The target is an HxlR family transcriptional regulator from Dyadobacter. The site in question pairs an arginine-rich helical surface with a neighbouring hydrophobic loop.

Target sequence: MPEADDLKYLRDTLHVMSGKWKLPIMLALSQGNLRFNQIKKYIPGITSRTLTRELRELEMNKIIIRKPHPEGFVGMEYEVTDYCRSFDPVISSMIEWGKRHRQAI

The starting design was a 78-residue minibinder with three helices: SEEEEHRRGVLSDLKSILKKLKSIKKEISGADEETKKELKERAFDLAVDANNMTSETKDADIKSLAQEIKSVYNEIAN

The two are predicted to dock like this:
């Protein structure tokens, strides 16, 4: 049986990781796609407007940070914070479950 | 259409960014050093968002607005 605090922790996770795009963006970053156009290319169907908004939200929630890229007008790289790098195994588990689910349909 | 709605959304966001940058430009001329730093940081964030949102666009109206945003930002940064 879940402990009373388990629901609280699950809700905290959902609060910051919800939505169609945030986990795909984190996966893109974990694969070395650190610049805006690289992230966008990794995620089919995301628009520049949507990616801009999602990156802002992730940054405001301290899930990612921006670092200046030495080239370009306002060149930026995005990195997952140390806290959120610990989320990579969770994403991997979600992917493995998804593979099994697709094979079962 | 969804493409036209997306285009209108981008233009609306860019116009809002431009308005905010013009307000910062006006505000910064009389500000103390601490306030100037904060205003420049806000302006930088707006410029990054505009640059990202207009990445690889071929739309002439979006390009024109993005260039105007870049010009205003450069006046604030310099």
């Amino acid at each position: 049986m879940p402990e009373a605090d388990d629901l609280k922790y699950l809700r905290d996770t959902l609060h910051v990781m919800s939505g169609k795009w945030k986990l795909p963006i984190m996966l893109a970053l974990s694969q070395g796609n650190l610049r805006f156009n690289q992230i966008k290319k990794y995620i089919p169907g995301i628009t520049s407007r949507t990616l801009t908004r999602e990156l802002r939200e992730l940054e405001m929630n301290k899930i990612i940070i921006r670092k200046p890229h030495p080239e370009g007008f306002v060149g930026m790289e995005y990195e997952v914070t140390d806290y959120c790098r610990s989320f990579d195994p969770v994403i991997s588990s979600m992917i493995e479950w998804g593979k099994r689910h697709r094979q079962a349909i | 259409s969804e493409e036209e709605e997306h285009r209108r959304g981008v233009l609306s966001d860019l116009k809002s960014i431009l308005k905010k940058l013009k307000s910062i430009k006006k505000e910064i001329s009389g500000a103390d050093e601490e306030t100037k730093k904060e205003l420049k940081e806000r302006a930088f964030d707006l410029a990054v968002d505009a640059n990202n949102m207009t990445s690889e666009t071929k739309d002439a109206d979006i390009k024109s607005l993005a260039q105007e945003i870049k010009s205003v930002y450069n006046e604030i940064a310099n």

In the starting model, the binder's first helix gathered around target Arg49. Its second helix presented aspartates to target Arg56 and Arg66, and nonpolar side chains to the loop carrying Phe73, Val74 and Met76. The third helix also touched that loop.

Every structure and outcome here reflects a prediction model's view of the interface, not a lab measurement. Each trial edited the baseline, meaning the best design up to that point.

## Trial 1: D13N, F44M, D45P

Against the baseline, D13N, F44M and D45P likely lost on binding by a wide margin. The variant could not be placed reliably on the target. Binder Asp13 and Asp45 had formed salt bridges with target Arg49 and Arg66, respectively, and Phe44 had rested on the hydrophobic loop. Removing both charges while putting proline inside a helix offered several plausible causes.

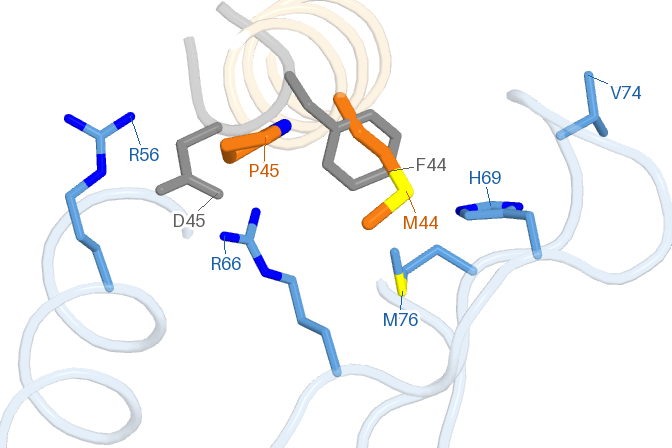
F44M and D45P near target Arg56, Arg66, Val74 and Met76, with old side chains in gray, new ones in orange and target residues in blue. Throughout, dashed lines are the polar contacts of just the one model drawn; the description keeps to bonds found in a majority of the models.

## Trial 2: D13N, V48T, M53I

After D13N, V48T and M53I, the binder was predicted to hold the target far more loosely than the baseline did. No trustworthy pose emerged. Binder Asp13 and Met53 had both touched target Arg49, while Val48 had lain against target Val74 and Met76. Threonine's hydroxyl may have suited that greasy patch poorly, but its effect could not be separated from the others.

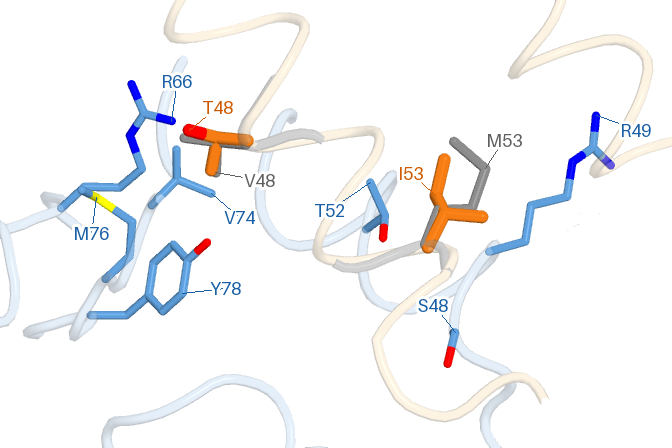
V48T and M53I laid onto the earlier design's pose, near target Arg49, Thr52, Val74 and Met76.

## Trial 3: D13E

D13E was a predicted regression from the baseline. Binder Asp13 had made a salt bridge with target Arg49, whereas Glu13 only rested against it. Glutamate keeps the charge but adds a methylene, suggesting that this pairing depended on reach as well as charge.

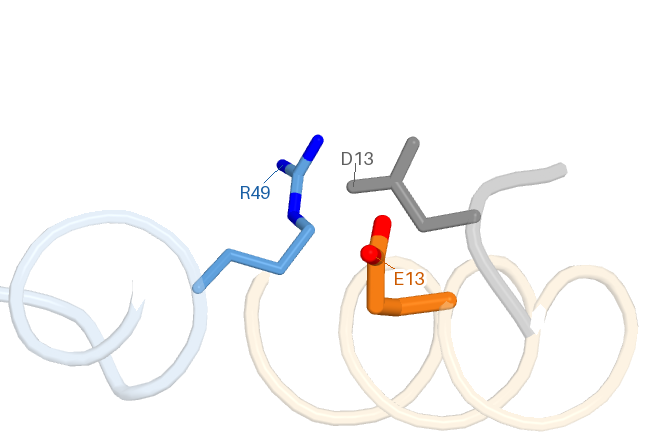
D13E beside target Arg49.

## Trial 4: F44V

Against the baseline, F44V likely won on binding, and it was carried forward. In the binder's second helix, Phe44 had pressed against target Val74 and Met76. The smaller Val44 only grazed target Arg66 and Met76, while binder Tyr73 gained a contact with target Val74. Removing the ring may have let the loop settle more comfortably against the binder.

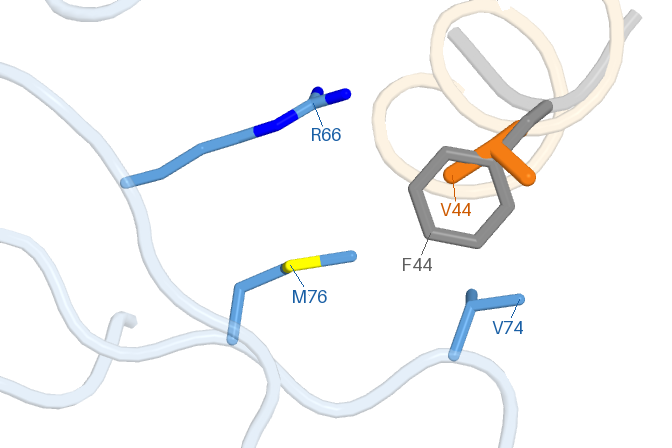
F44V near target Arg66, Val74 and Met76.

## Trial 5: N52Q

After N52Q, the binder was expected to hold on about as tightly as the baseline, so the edit was set aside. Binder Gln52, like Asn52, leaned on target Phe36 and hydrogen-bonded to target Tyr78. The longer amide apparently did the same job. Elsewhere, binder His6 lost contact with target Arg49.

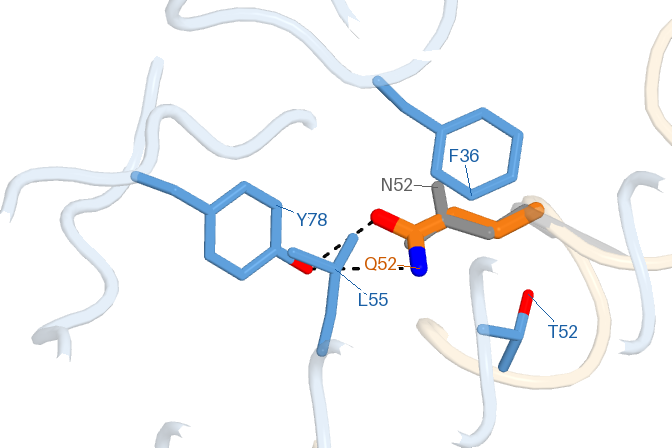
N52Q near target Phe36, Thr52 and Tyr78.

## Trial 6: G9Y, N52L, Y73V

G9Y, N52L and Y73V together were a large predicted step back from the baseline. The model found no dependable placement. Binder Gly9 had been close enough to target Arg49 for a backbone hydrogen bond, so tyrosine may have crowded that spot. Leu52 also lacked the amide that had bonded to target Tyr78, and Val73 lacked the ring that had met the hydrophobic loop.

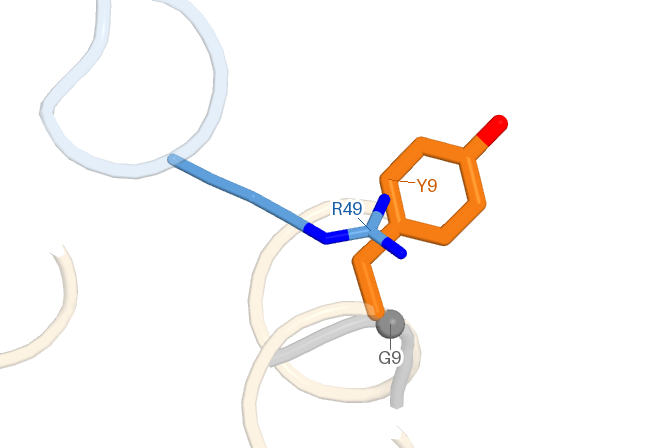
G9Y laid onto the earlier design's pose, beside target Arg49.

## Trial 7: V48L

Compared with the baseline, V48L likely lost on binding. Binder Val48 had touched target Val74 and Met76; leucine kept Met76 but traded Val74 for Arg66 and Phe73. Binder Ala47 also left Val74, and binder Asn51 lost a hydrogen bond to the backbone of Phe73. The extra bulk seemed to shift the loop at its neighbours' expense.

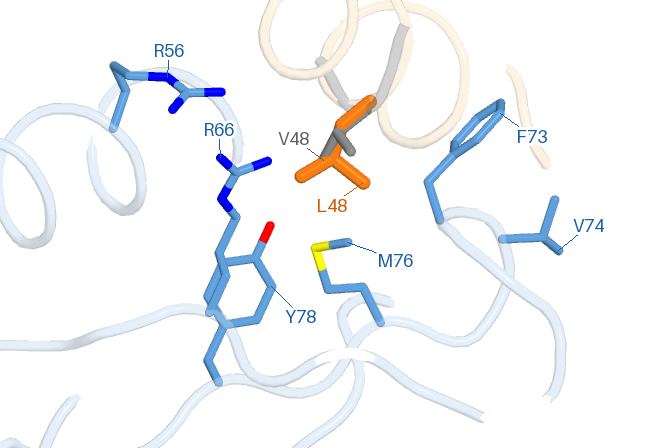
V48L among target Arg66, Phe73, Val74 and Met76.

## Trial 8: H6D

After H6D, the binder was predicted to grip more tightly than the baseline, and the edit joined F44V. In the binder's first helix, His6 had touched target Thr47 and Arg49, while Asp6 touched only Thr47. The contacts alone did not explain the gain. A negative charge may simply have suited this positively charged stretch of the target.

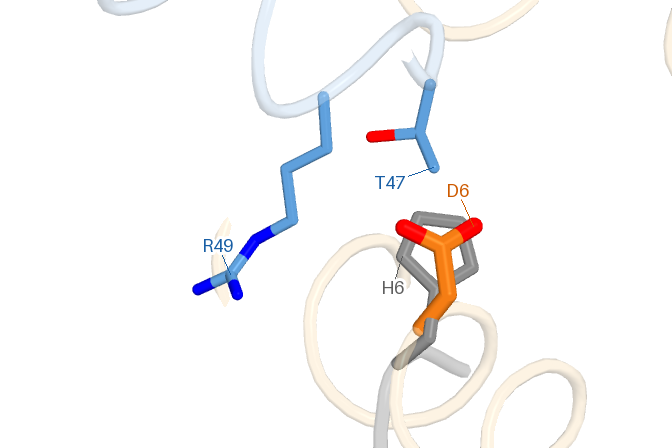
H6D near target Thr47 and Arg49.

## Trial 9: D45S, A47I, D49M

D45S, A47I and D49M amounted to a computed regression from the baseline. Binder Asp45 had formed salt bridges with target Arg56 and Arg66, and Asp49 with Arg56. Now Ser45 hydrogen-bonded to Arg66, and Met49 lay against target Thr52 and Arg56.

At binder position 47, isoleucine kept alanine's contact with target Phe73 but lost Val74. Binder Val48 also left Val74, and Asn51 lost its hydrogen bond to the loop. Either the missing charges or the added bulk could have been responsible.

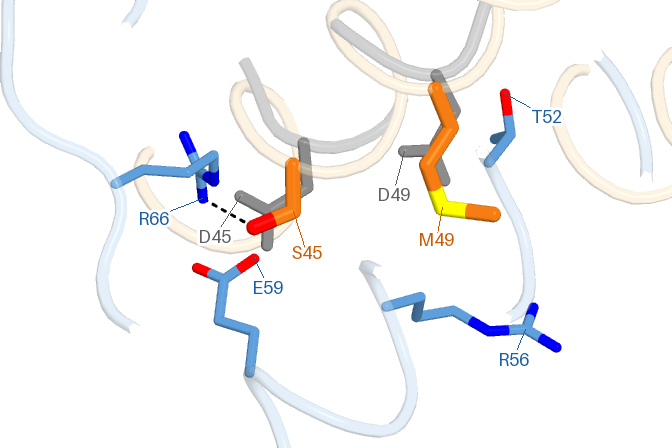
D45S and D49M near target Thr52, Arg56 and Arg66.

## Trial 10: V44Y, V48F, K70W

Against the baseline, V44Y, V48F and K70W likely lost heavily on binding. All three new rings touched target Phe73, which among the old residues only Lys70 had done. Yet binder Ala47 and Asn51 came away from target Val74, and Asn51 lost its hydrogen bond. Together with the single edits F44V and V48L, this suggested limited room beside the loop.

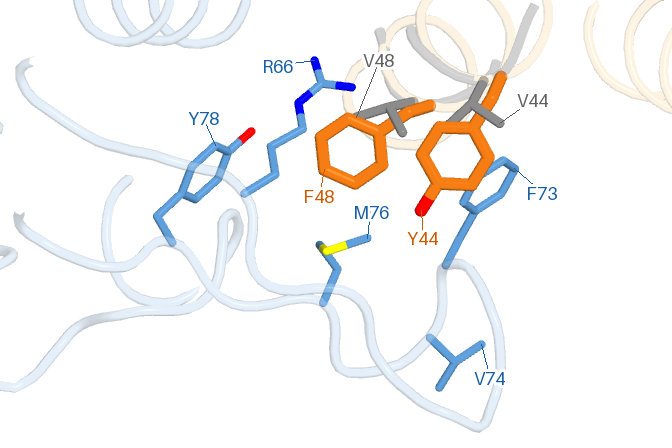
V48F and V44Y near target Arg66, Phe73, Val74, Met76 and Tyr78.

## Trial 11: D49S, N51D, M53I

With D49S, N51D and M53I, the modelled hold on the target was much looser than the baseline's. Binder Ser49 gave up the salt bridge to target Arg56 and only brushed Thr52. Binder Asp51 stayed on the loop but lost the hydrogen bond to target Phe73, probably because aspartate lacks asparagine's donor group. Binder Ile53 kept target Thr52 but no longer reached Arg49. Any of these losses could have mattered.

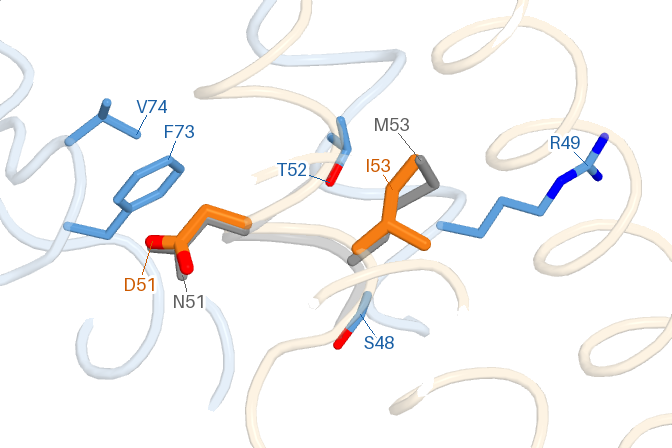
N51D and M53I near target Arg49, Thr52, Phe73 and Val74.

## Trial 12: D45E, N52L, M53I

D45E, N52L and M53I were a steep predicted decline from the baseline. Binder Glu45 kept the salt bridges but lost aspartate's packing and backbone hydrogen bond with target Arg56. Binder Leu52 touched target Phe36, Thr52 and Phe73 without bonding to Tyr78, while Ile53 kept methionine's partners. Binder Ala47 left the loop altogether. Extra nonpolar contact at position 52 apparently could not offset the combined losses.

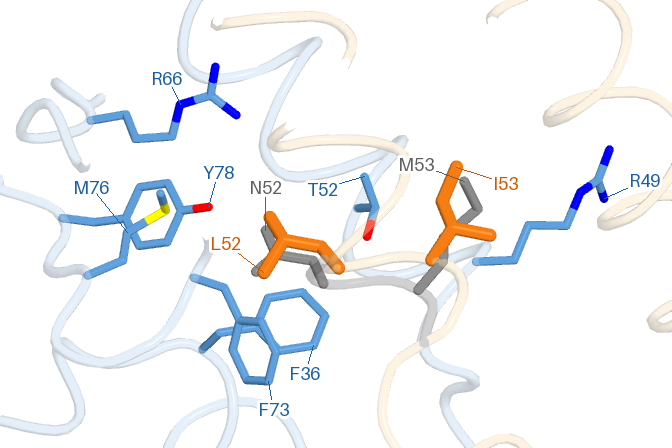
N52L and M53I near target Phe36, Arg49, Thr52, Phe73 and Tyr78.

## Trial 13: N51I

Against the baseline, N51I likely tied on binding, and it was not kept. Binder Ile51 still touched target Phe73 but lost asparagine's hydrogen bond and its contact with Val74. Other contacts shifted too: binder Val48 reached Phe73, and binder Met53 gained a backbone hydrogen bond to target Thr52. Such gains may have balanced the losses, so the Asn51 hydrogen bond looked dispensable.

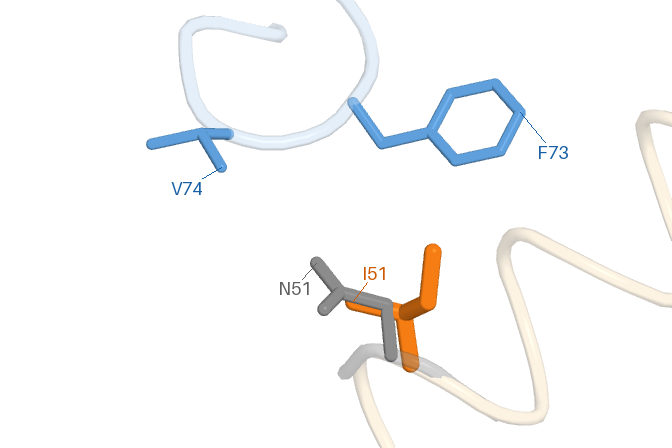
N51I beside target Phe73 and Val74.

## Trial 14: D6T, D45I, N52W

After D6T, D45I and N52W, the binder was expected to hold on far more weakly than the baseline. Its position was too uncertain to read contacts from. The edits removed the binder's charge near target Thr47, the carboxylate paired with target Arg56 and Arg66, and the amide bonded to target Tyr78. Tryptophan may also have been too large, though no edit could be singled out.

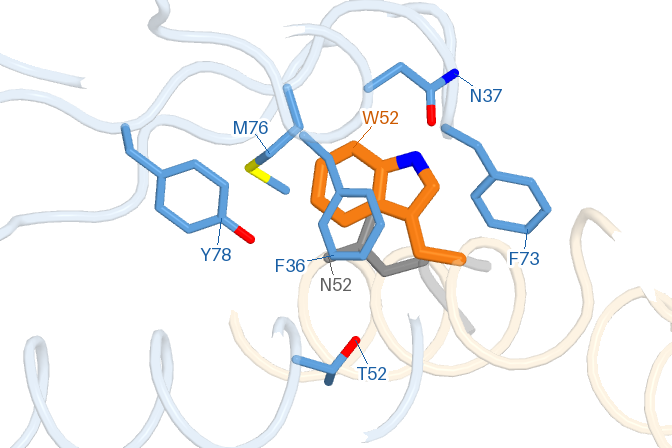
N52W near target Phe36, Thr52, Phe73 and Tyr78.

## Trial 15: S55P, K70R, Y73I

S55P, K70R and Y73I made for a large computed regression from the baseline. In a binder loop, Ser55 had hydrogen-bonded to target Asn37, whereas Pro55 touched target Ser48. In the third helix, Lys70 and Tyr73 had both rested on target Phe73, and neither replacement kept a lasting contact. Binder Val48 also left target Val74 and Met76, so weaker support for the hydrophobic loop was a plausible cause.

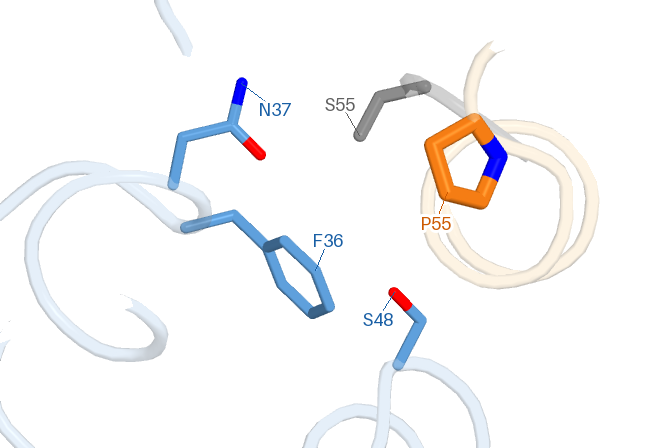
S55P near target Phe36, Asn37 and Ser48.

## Trial 16: D45S, D49M, N52Q

Against the baseline, D45S, D49M and N52Q likely won on binding, and all three were carried forward. In place of the aspartates' salt bridges, binder Ser45 hydrogen-bonded to target Arg66, and Met49 lay against target Thr52 and Arg56. Arginine has a hydrocarbon stem, which can suit a flexible nonpolar partner. Binder Gln52 kept target Phe36 and Tyr78 and added Thr52, while binder Asp13 gained a salt bridge to target Arg53.

Trial 9 had shared D45S and D49M, along with the same losses at target Val74 and of the Asn51 hydrogen bond. The difference came from keeping Ala47, adding Gln52, or both. Since N52Q alone had tied earlier, any benefit from it probably depended on its neighbours.

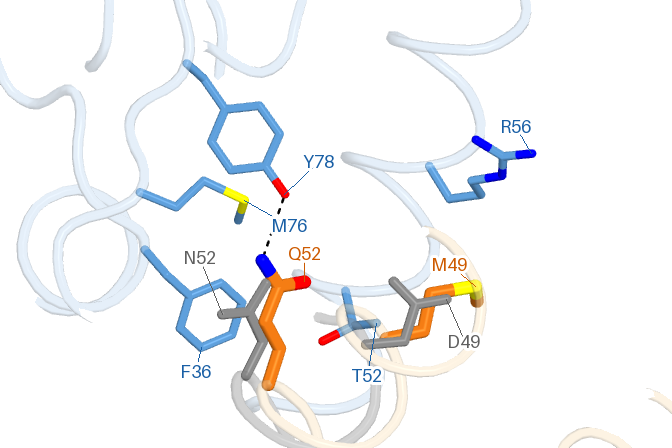
N52Q and D49M near target Phe36, Thr52, Arg56 and Tyr78.

## Trial 17: G9A, A47E, S55D

After G9A, A47E and S55D, the predicted grip was far looser than the baseline's. No reliable pose was found. Even a methyl group at binder position 9 might have crowded target Arg49, and Glu47 put a charge where alanine had met target Phe73. Binder Ser55 had only skimmed target Asn37. The share of each edit remained unknown.

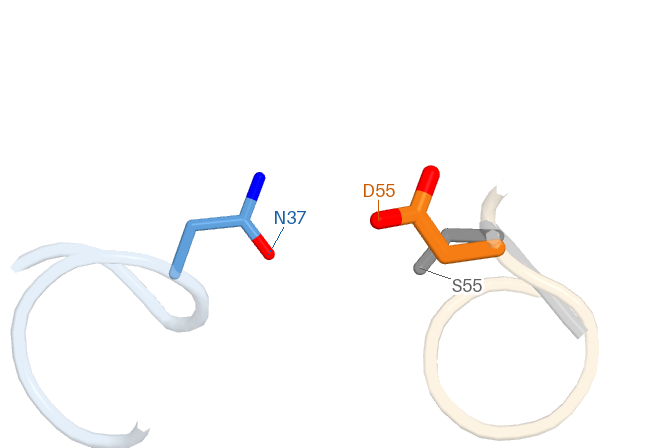
S55D laid onto the earlier design's pose, beside target Asn37.

## The final design

The best design came from trial 16 and carried H6D, F44V, D45S, D49M and N52Q. It was predicted to bind far better than the start, with a confidently modelled interface.

Final sequence: SEEEEDRRGVLSDLKSILKKLKSIKKEISGADEETKKELKERAVSLAVMANQMTSETKDADIKSLAQEIKSVYNEIAN

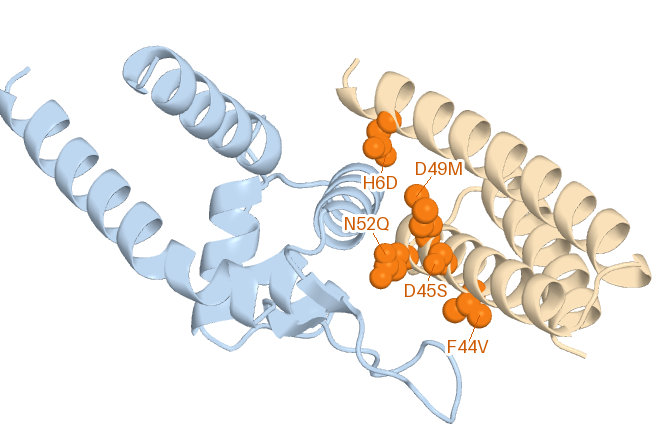
The whole final complex, with the target in pale blue, the binder in pale orange and side chains that differ from the start as orange spheres.

## What this target wants from a binder

On the binder's first helix, the predictions favored short acidic side chains: Asp6 hydrogen-bonding to target Thr47, and Asp13 pairing with target Arg49 and Arg53. Binder Gly9, Val10 and Met53 completed the surroundings of Arg49. Variants replacing Gly9 or Met53 fared badly, though always with other edits present.

On the second helix, they favored a combination of a small hydrogen-bonding Ser45 at target Arg66, a flexible nonpolar Met49 across target Thr52 and Arg56, and an amide at position 52 for target Phe36 and Tyr78. Not every arginine needed an acidic partner.

Beside the target's hydrophobic loop, they favored compact nonpolar residues, namely binder Val44, Ala47 and Val48, with binder Tyr73 retained against target Phe73. Position 51 tolerated either asparagine or isoleucine.

The predictions argued most directly against extra bulk at binder positions 44 and 48 and a longer acid at 13. Combined edits gave less certain warnings against proline at the interface, a larger residue at 47 and a hydrophobic replacement for the amide at 52.